The target was Legionella pneumophila UPF0178 protein lpg0089: MTIWIDADACPKMIKDILFRAAIRTNTNLILVANSYLTYPNSPFIRSVLVEKGYDRADHYITSHMKAKDLVITADIPLAAEVIVKQGLAMSPRGELFTANNIKQRLTLRDINEQLRSAGERTGGPSALSAKEKTNFANALDRWLAKSK

The starting design was a 91-residue minibinder: LSERLREYLSSRAFRRRHRKLARAFLRNPGFSAEDVDDIDDDDEDDDEEEVEEVRGLFRLLFQQAEAQARDPADARRRMARTFAVLRRLMQ

Co-folded model of the target and the binder:
Amino acid sequence: MTIWIDADACPKMIKDILFRAAIRTNTNLILVANSYLTYPNSPFIRSVLVEKGYDRADHYITSHMKAKDLVITADIPLAAEVIVKQGLAMSPRGELFTANNIKQRLTLRDINEQLRSAGERTGGPSALSAKEKTNFANALDRWLAKSK
Amino acid sequence: LSERLREYLSSRAFRRRHRKLARAFLRNPGFSAEDVDDIDDDDEDDDEEEVEEVRGLFRLLFQQAEAQARDPADARRRMARTFAVLRRLMQ
Repeated sequence: MTIWIDADACPKMIKDILFRAAIRTNTNLILVANSYLTYPNSPFIRSVLVEKGYDRADHYITSHMKAKDLVITADIPLAAEVIVKQGLAMSPRGELFTANNIKQRLTLRDINEQLRSAGERTGGPSALSAKEKTNFANALDRWLAKSK
Repeated sequence: LSERLREYLSSRAFRRRHRKLARAFLRNPGFSAEDVDDIDDDDEDDDEEEVEEVRGLFRLLFQQAEAQARDPADARRRMARTFAVLRRLMQ
């Protein structure tokens, strides 16, 4: 079982957690990016270079992932496709995506667009909190425990 | 207004949850995301999966207002505005 990320979209702190976890547990981690990356030298960590362009990393991931693989993403369309392929999708903030909450997230996005149109200020995403980093690490550990 | 959102806001499950939650929100100044699951759902023929989806959406809306707020009063103002916008869209 393999962990996939779009490394251009993933926060550095989350990548660092993933690097340590992959090495600690001997779990394959694949970094998909449109540029060369620096990452730890490990037989469990590798990168794939894809062409620059909209959704190129997402396409690579969905084309090569297998059932029970884990994908770290905040991108709702990618998470939905991962679930269709019987994988698991998790946000960098530690939220596990499900078929039920994908629809809720899409609807929430649409409502937020209407709130902005009505003049409501909806501030941008906050920086990752210490609690959110802990939530991500714990959710990752739960997946790693089940995958072994 | 997208066709998907228009259909969603017109559904019986959404309209009933919106009304129940707006009423509970007004009556309880401390109403929060944690209270959303306590709203009664046993007096209709609604699909249980659809009800849970809508309830989850309102939980997320309360959570968003709370996360964006500087204090509880600001969270309440943000959520009150959200209810007002939803009411207009449901017209």

The site ran along a helical stretch of the target from Asn100 to Ala118 and into a loop ending at Gly123; every residue numbered 100 or above here is the target's, and every lower one the binder's. Nonpolar Leu108, Ile111 and Leu115 lay among polar and charged neighbours, facing mainly the binder's first, fourth and fifth helices. Nothing was assayed, and all structures and effects on binding were computed predictions.

## Mutant 1

Swapping glutamine 64 to isoleucine appeared to impair predicted binding. In the fourth helix, Gln64 had hydrogen-bonded to the target's Asn112, whereas isoleucine lay against Leu108. The nonpolar contact probably did not repay the lost bond, and the starting design remained the parent sequence.

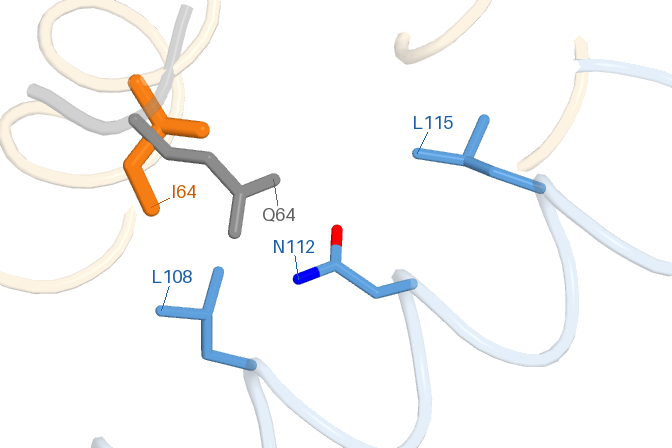
Glutamine 64 to isoleucine near Leu108, Asn112 and Leu115, with the old side chain gray, the new one orange and target residues blue. In every panel, a dashed line is a polar contact in that particular model; the text counts only contacts that most of the models share.

## Mutant 2

The mutant combining leucine 1 to methionine and glutamate 53 to leucine was predicted to perform slightly better than the parent sequence. Met1 only grazed Gln114, where Leu1 had rested. Leu53 gave up a backbone hydrogen bond to Gln104 but stayed against Lys103 and Gln104, whose aliphatic stems may suit a nonpolar partner. Neither swap was isolated, and both were carried forward.

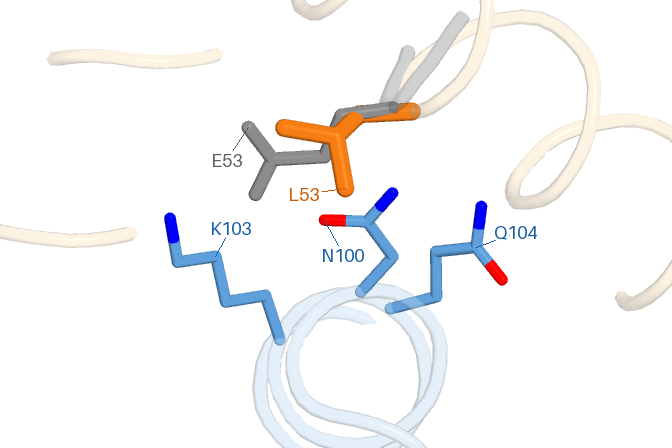
Glutamate 53 to leucine, with the target's Asn100, Lys103 and Gln104.

## Mutant 3

On this prediction, leucine 5 to asparagine, leucine 57 to threonine, glutamine 64 to leucine and arginine 78 to threonine would together make binding far weaker. Leu5 and Leu57 had both covered Ile111, while Gln64 had bonded to Asn112 and Arg78 to the Arg121 backbone. The mutant could not be placed reliably on the target, and the swaps were dropped with none singled out.

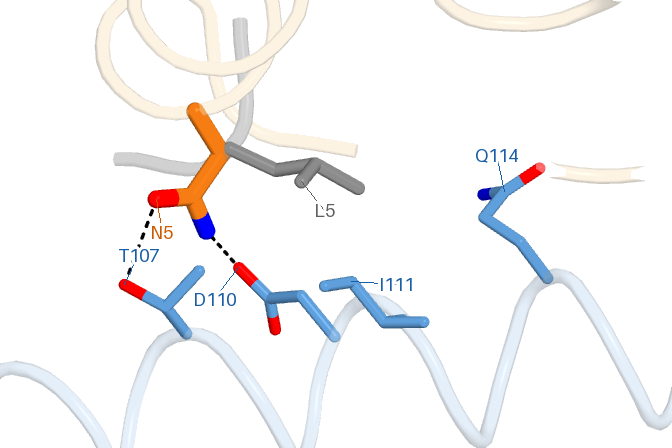
Leucine 5 to asparagine, with the target's Thr107, Asp110, Ile111 and Gln114.

## Mutant 4

With glutamine 68 to alanine, predicted binding was greatly diminished. Gln68 had leaned on Thr122 in the target's loop, and a methyl group may have been too short to replace it. No dependable bound arrangement emerged to explain so large a loss.

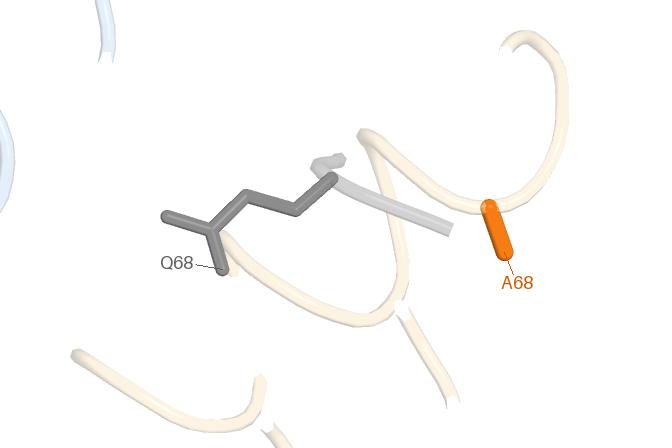
Glutamine 68 to alanine, with the old binder laid onto the new pose and no target residue near enough to draw.

## Mutant 5

Next to the parent sequence, the leucine 57 to valine mutant was modelled to bind better. Leucine had touched Thr107, Leu108 and Ile111; valine met Gln104 and Thr107. Earlier in the same helix, Glu49 and Glu52 gained contacts with Asn100, suggesting that the smaller side chain let the helix settle more favorably. Val57 was kept.

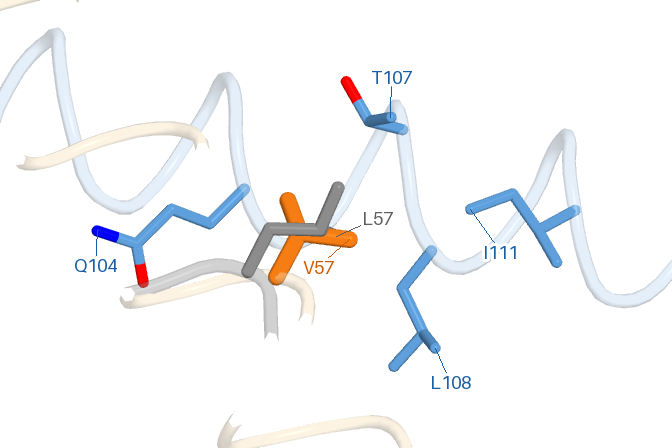
Leucine 57 to valine, with the target's Gln104, Thr107, Leu108 and Ile111.

## Mutant 6

With glutamate 52 to glutamine, glycine 56 to tyrosine, valine 85 to methionine and leucine 89 to asparagine, computed affinity sank far below that of the parent sequence. Tyr56 reached Gln104, Met85 spanned Gln114 and Leu115, and Asn89 hydrogen-bonded to Gln114. However, Gln52 nearly lost touch with Asn100 and Gln104, and the bonds from Ser2 to Asp110 and Glu49 to Asn100 disappeared. Added bulk may have shifted the helices.

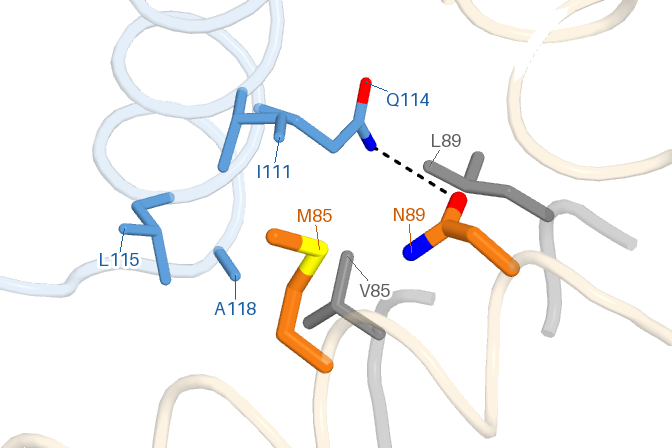
Valine 85 to methionine and leucine 89 to asparagine, with the target's Ile111, Gln114, Leu115 and Ala118.

## Mutant 7

Aspartate 41 to phenylalanine appeared to have no appreciable effect on predicted binding. Neither side chain made lasting contact with the target from this binder loop, and the swap was not kept.

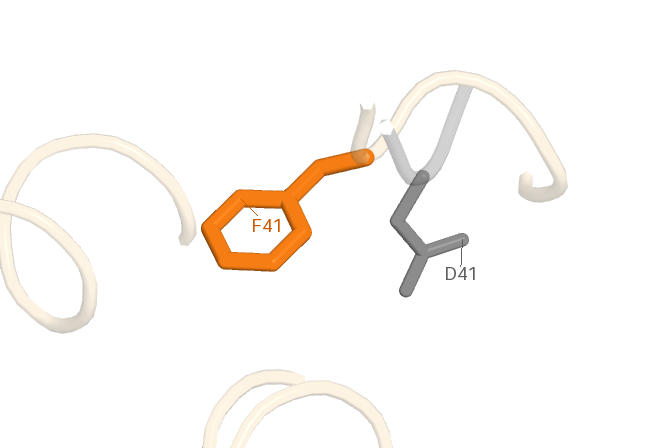
Aspartate 41 to phenylalanine, with no target residue close enough to show.

## Mutant 8

Against the target, the leucine 53 to glutamine mutant was expected to perform worse than the parent sequence. Glutamine retained Lys103 and hydrogen-bonded to the Asn100 backbone, but no longer lay against Gln104. As with the earlier glutamate, a polar tip seemed less useful here than leucine's nonpolar surface, and Leu53 stayed.

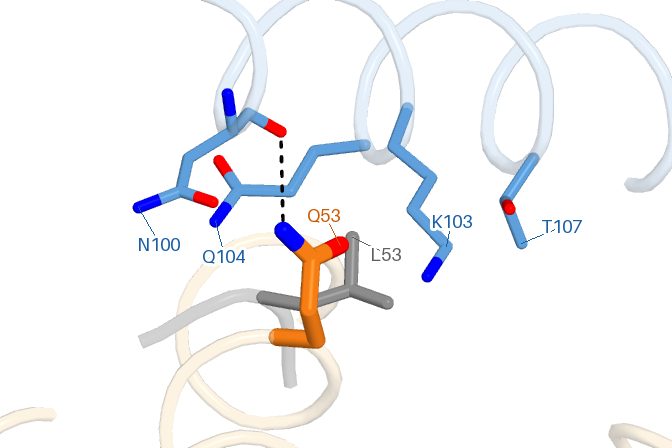
Leucine 53 to glutamine, with the target's Asn100, Lys103, Gln104 and Thr107.

## Mutant 9

On this prediction, arginine 4 to phenylalanine would leave binding about the same. In the first helix, arginine had touched Leu106 and formed a salt bridge with Asp110, but sat near the like charge of Arg109. Phenylalanine rested on Thr107 instead. Relief from repulsion and the new contact may have offset the lost attraction. Arg4 was retained.

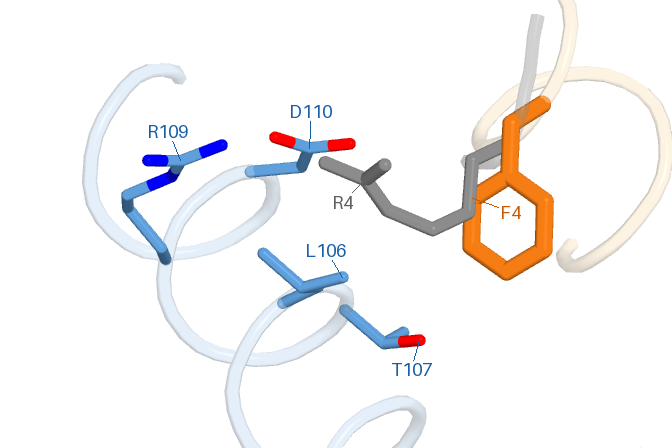
Arginine 4 to phenylalanine, with the target's Leu106, Thr107, Arg109 and Asp110.

## Mutant 10

This mutant carried serine 32 to threonine and glutamate 49 to aspartate; predicted binding was preserved. Loop position 32 had no stable partner on the target, and the shorter acid at 49 kept the backbone hydrogen bond to Asn100. The parent sequence stood unchanged.

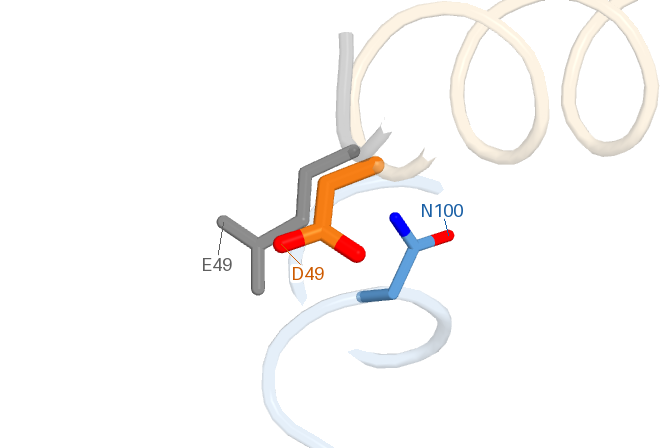
Glutamate 49 to aspartate, with the target's Asn100.

## Mutant 11

Compared with the parent sequence, the leucine 60 to isoleucine mutant was predicted to bind worse. Leucine had stretched across Gln104, Arg105 and Leu108, but its isomer reached only Leu108. Branching nearer the backbone probably fitted this surface less well, and Leu60 stayed.

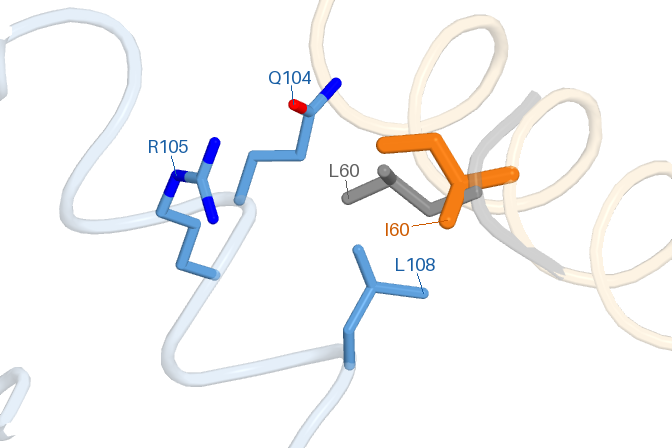
Leucine 60 to isoleucine, with the target's Gln104, Arg105 and Leu108.

## Mutant 12

With arginine 17 to methionine and glutamine 68 to leucine, computed affinity stayed roughly level. Position 17, in the second helix, never steadily engaged the target. Leu68 extended the Thr122 contact to Arg121 and Gly123; set beside the alanine result, this suggested that size mattered more than the amide. Neither swap was adopted from this mutant.

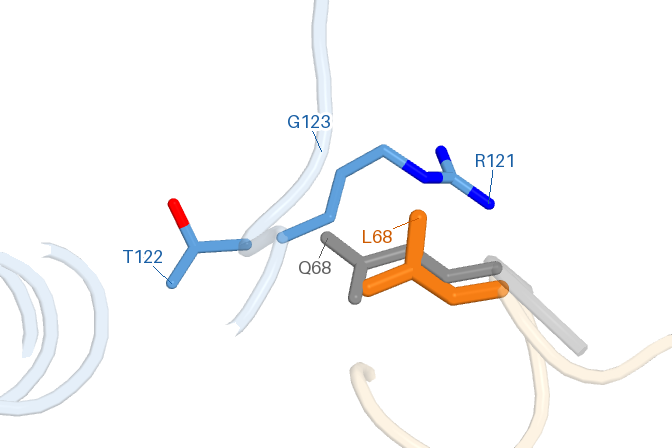
Glutamine 68 to leucine, with the target's Arg121, Thr122 and Gly123.

## Mutant 13

Valine 57 to isoleucine appeared to weaken modelled binding. Both residues touched Gln104 and Thr107, but with isoleucine, Glu49 and Glu52 lost their hold on Asn100. The extra carbon may have undone the fit that valine allowed, although mutant 12 had shed those Asn100 contacts without penalty. Val57 remained.

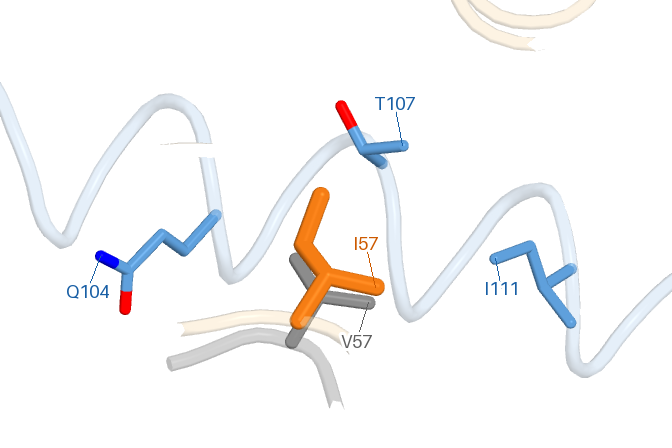
Valine 57 to isoleucine, with the target's Gln104, Thr107 and Ile111.

## Mutant 14

The mutant bearing aspartate 46 to leucine, glutamate 49 to aspartate, glutamine 68 to leucine and threonine 82 to tyrosine was predicted to perform slightly better than the parent sequence. Loop position 46 made no lasting contact, while Asp49 and Leu68 still met Asn100 and Thr122, respectively. In the fifth helix, Thr82 had only brushed Leu115, whereas the larger tyrosine lay against Leu115 and Glu120. That was a plausible source of the gain, though never isolated. All four swaps were kept.

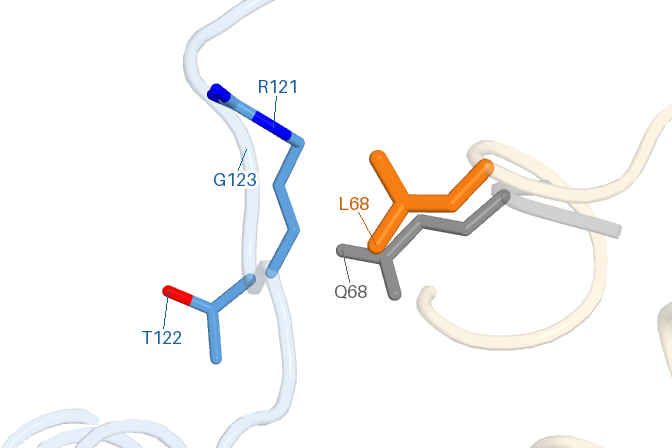
Glutamine 68 to leucine, beside the target's Arg121, Thr122 and Gly123.

## The resulting design

Mutant 14 was the best design overall: MSERLREYLSSRAFRRRHRKLARAFLRNPGFSAEDVDDIDDDDEDLDEDEVELVRGVFRLLFQQAEALARDPADARRRMARYFAVLRRLMQ

It differed from the start by Met1, Leu46, Asp49, Leu53, Val57, Leu68 and Tyr82. Its predicted binding was far better, with moderate confidence in the modelled interface.

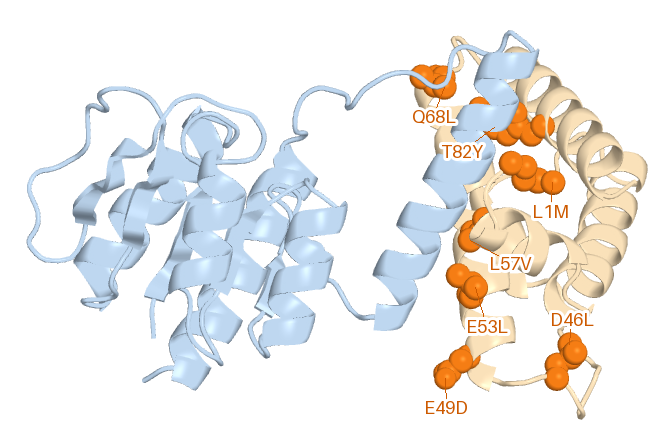
The final complex, with the target pale blue, the binder pale orange and side chains that differ from the start as orange spheres.

The predictions favored a largely nonpolar fourth helix: leucine at 53 against Lys103 and Gln104, compact valine at 57 against Thr107, and leucine at 60 spanning Gln104 to Leu108. They also favored a hydrogen-bonding glutamine at 64 for Asn112, a side chain as large as glutamine or leucine at 68 for Thr122, and possibly an aromatic ring at 82 over Leu115. Leu5, Leu61 and Leu86 covered Ile111, though none was varied alone. The choices they disfavored were polar side chains at 53, leucine or isoleucine at 57, isoleucine at 60 or 64, and alanine at 68.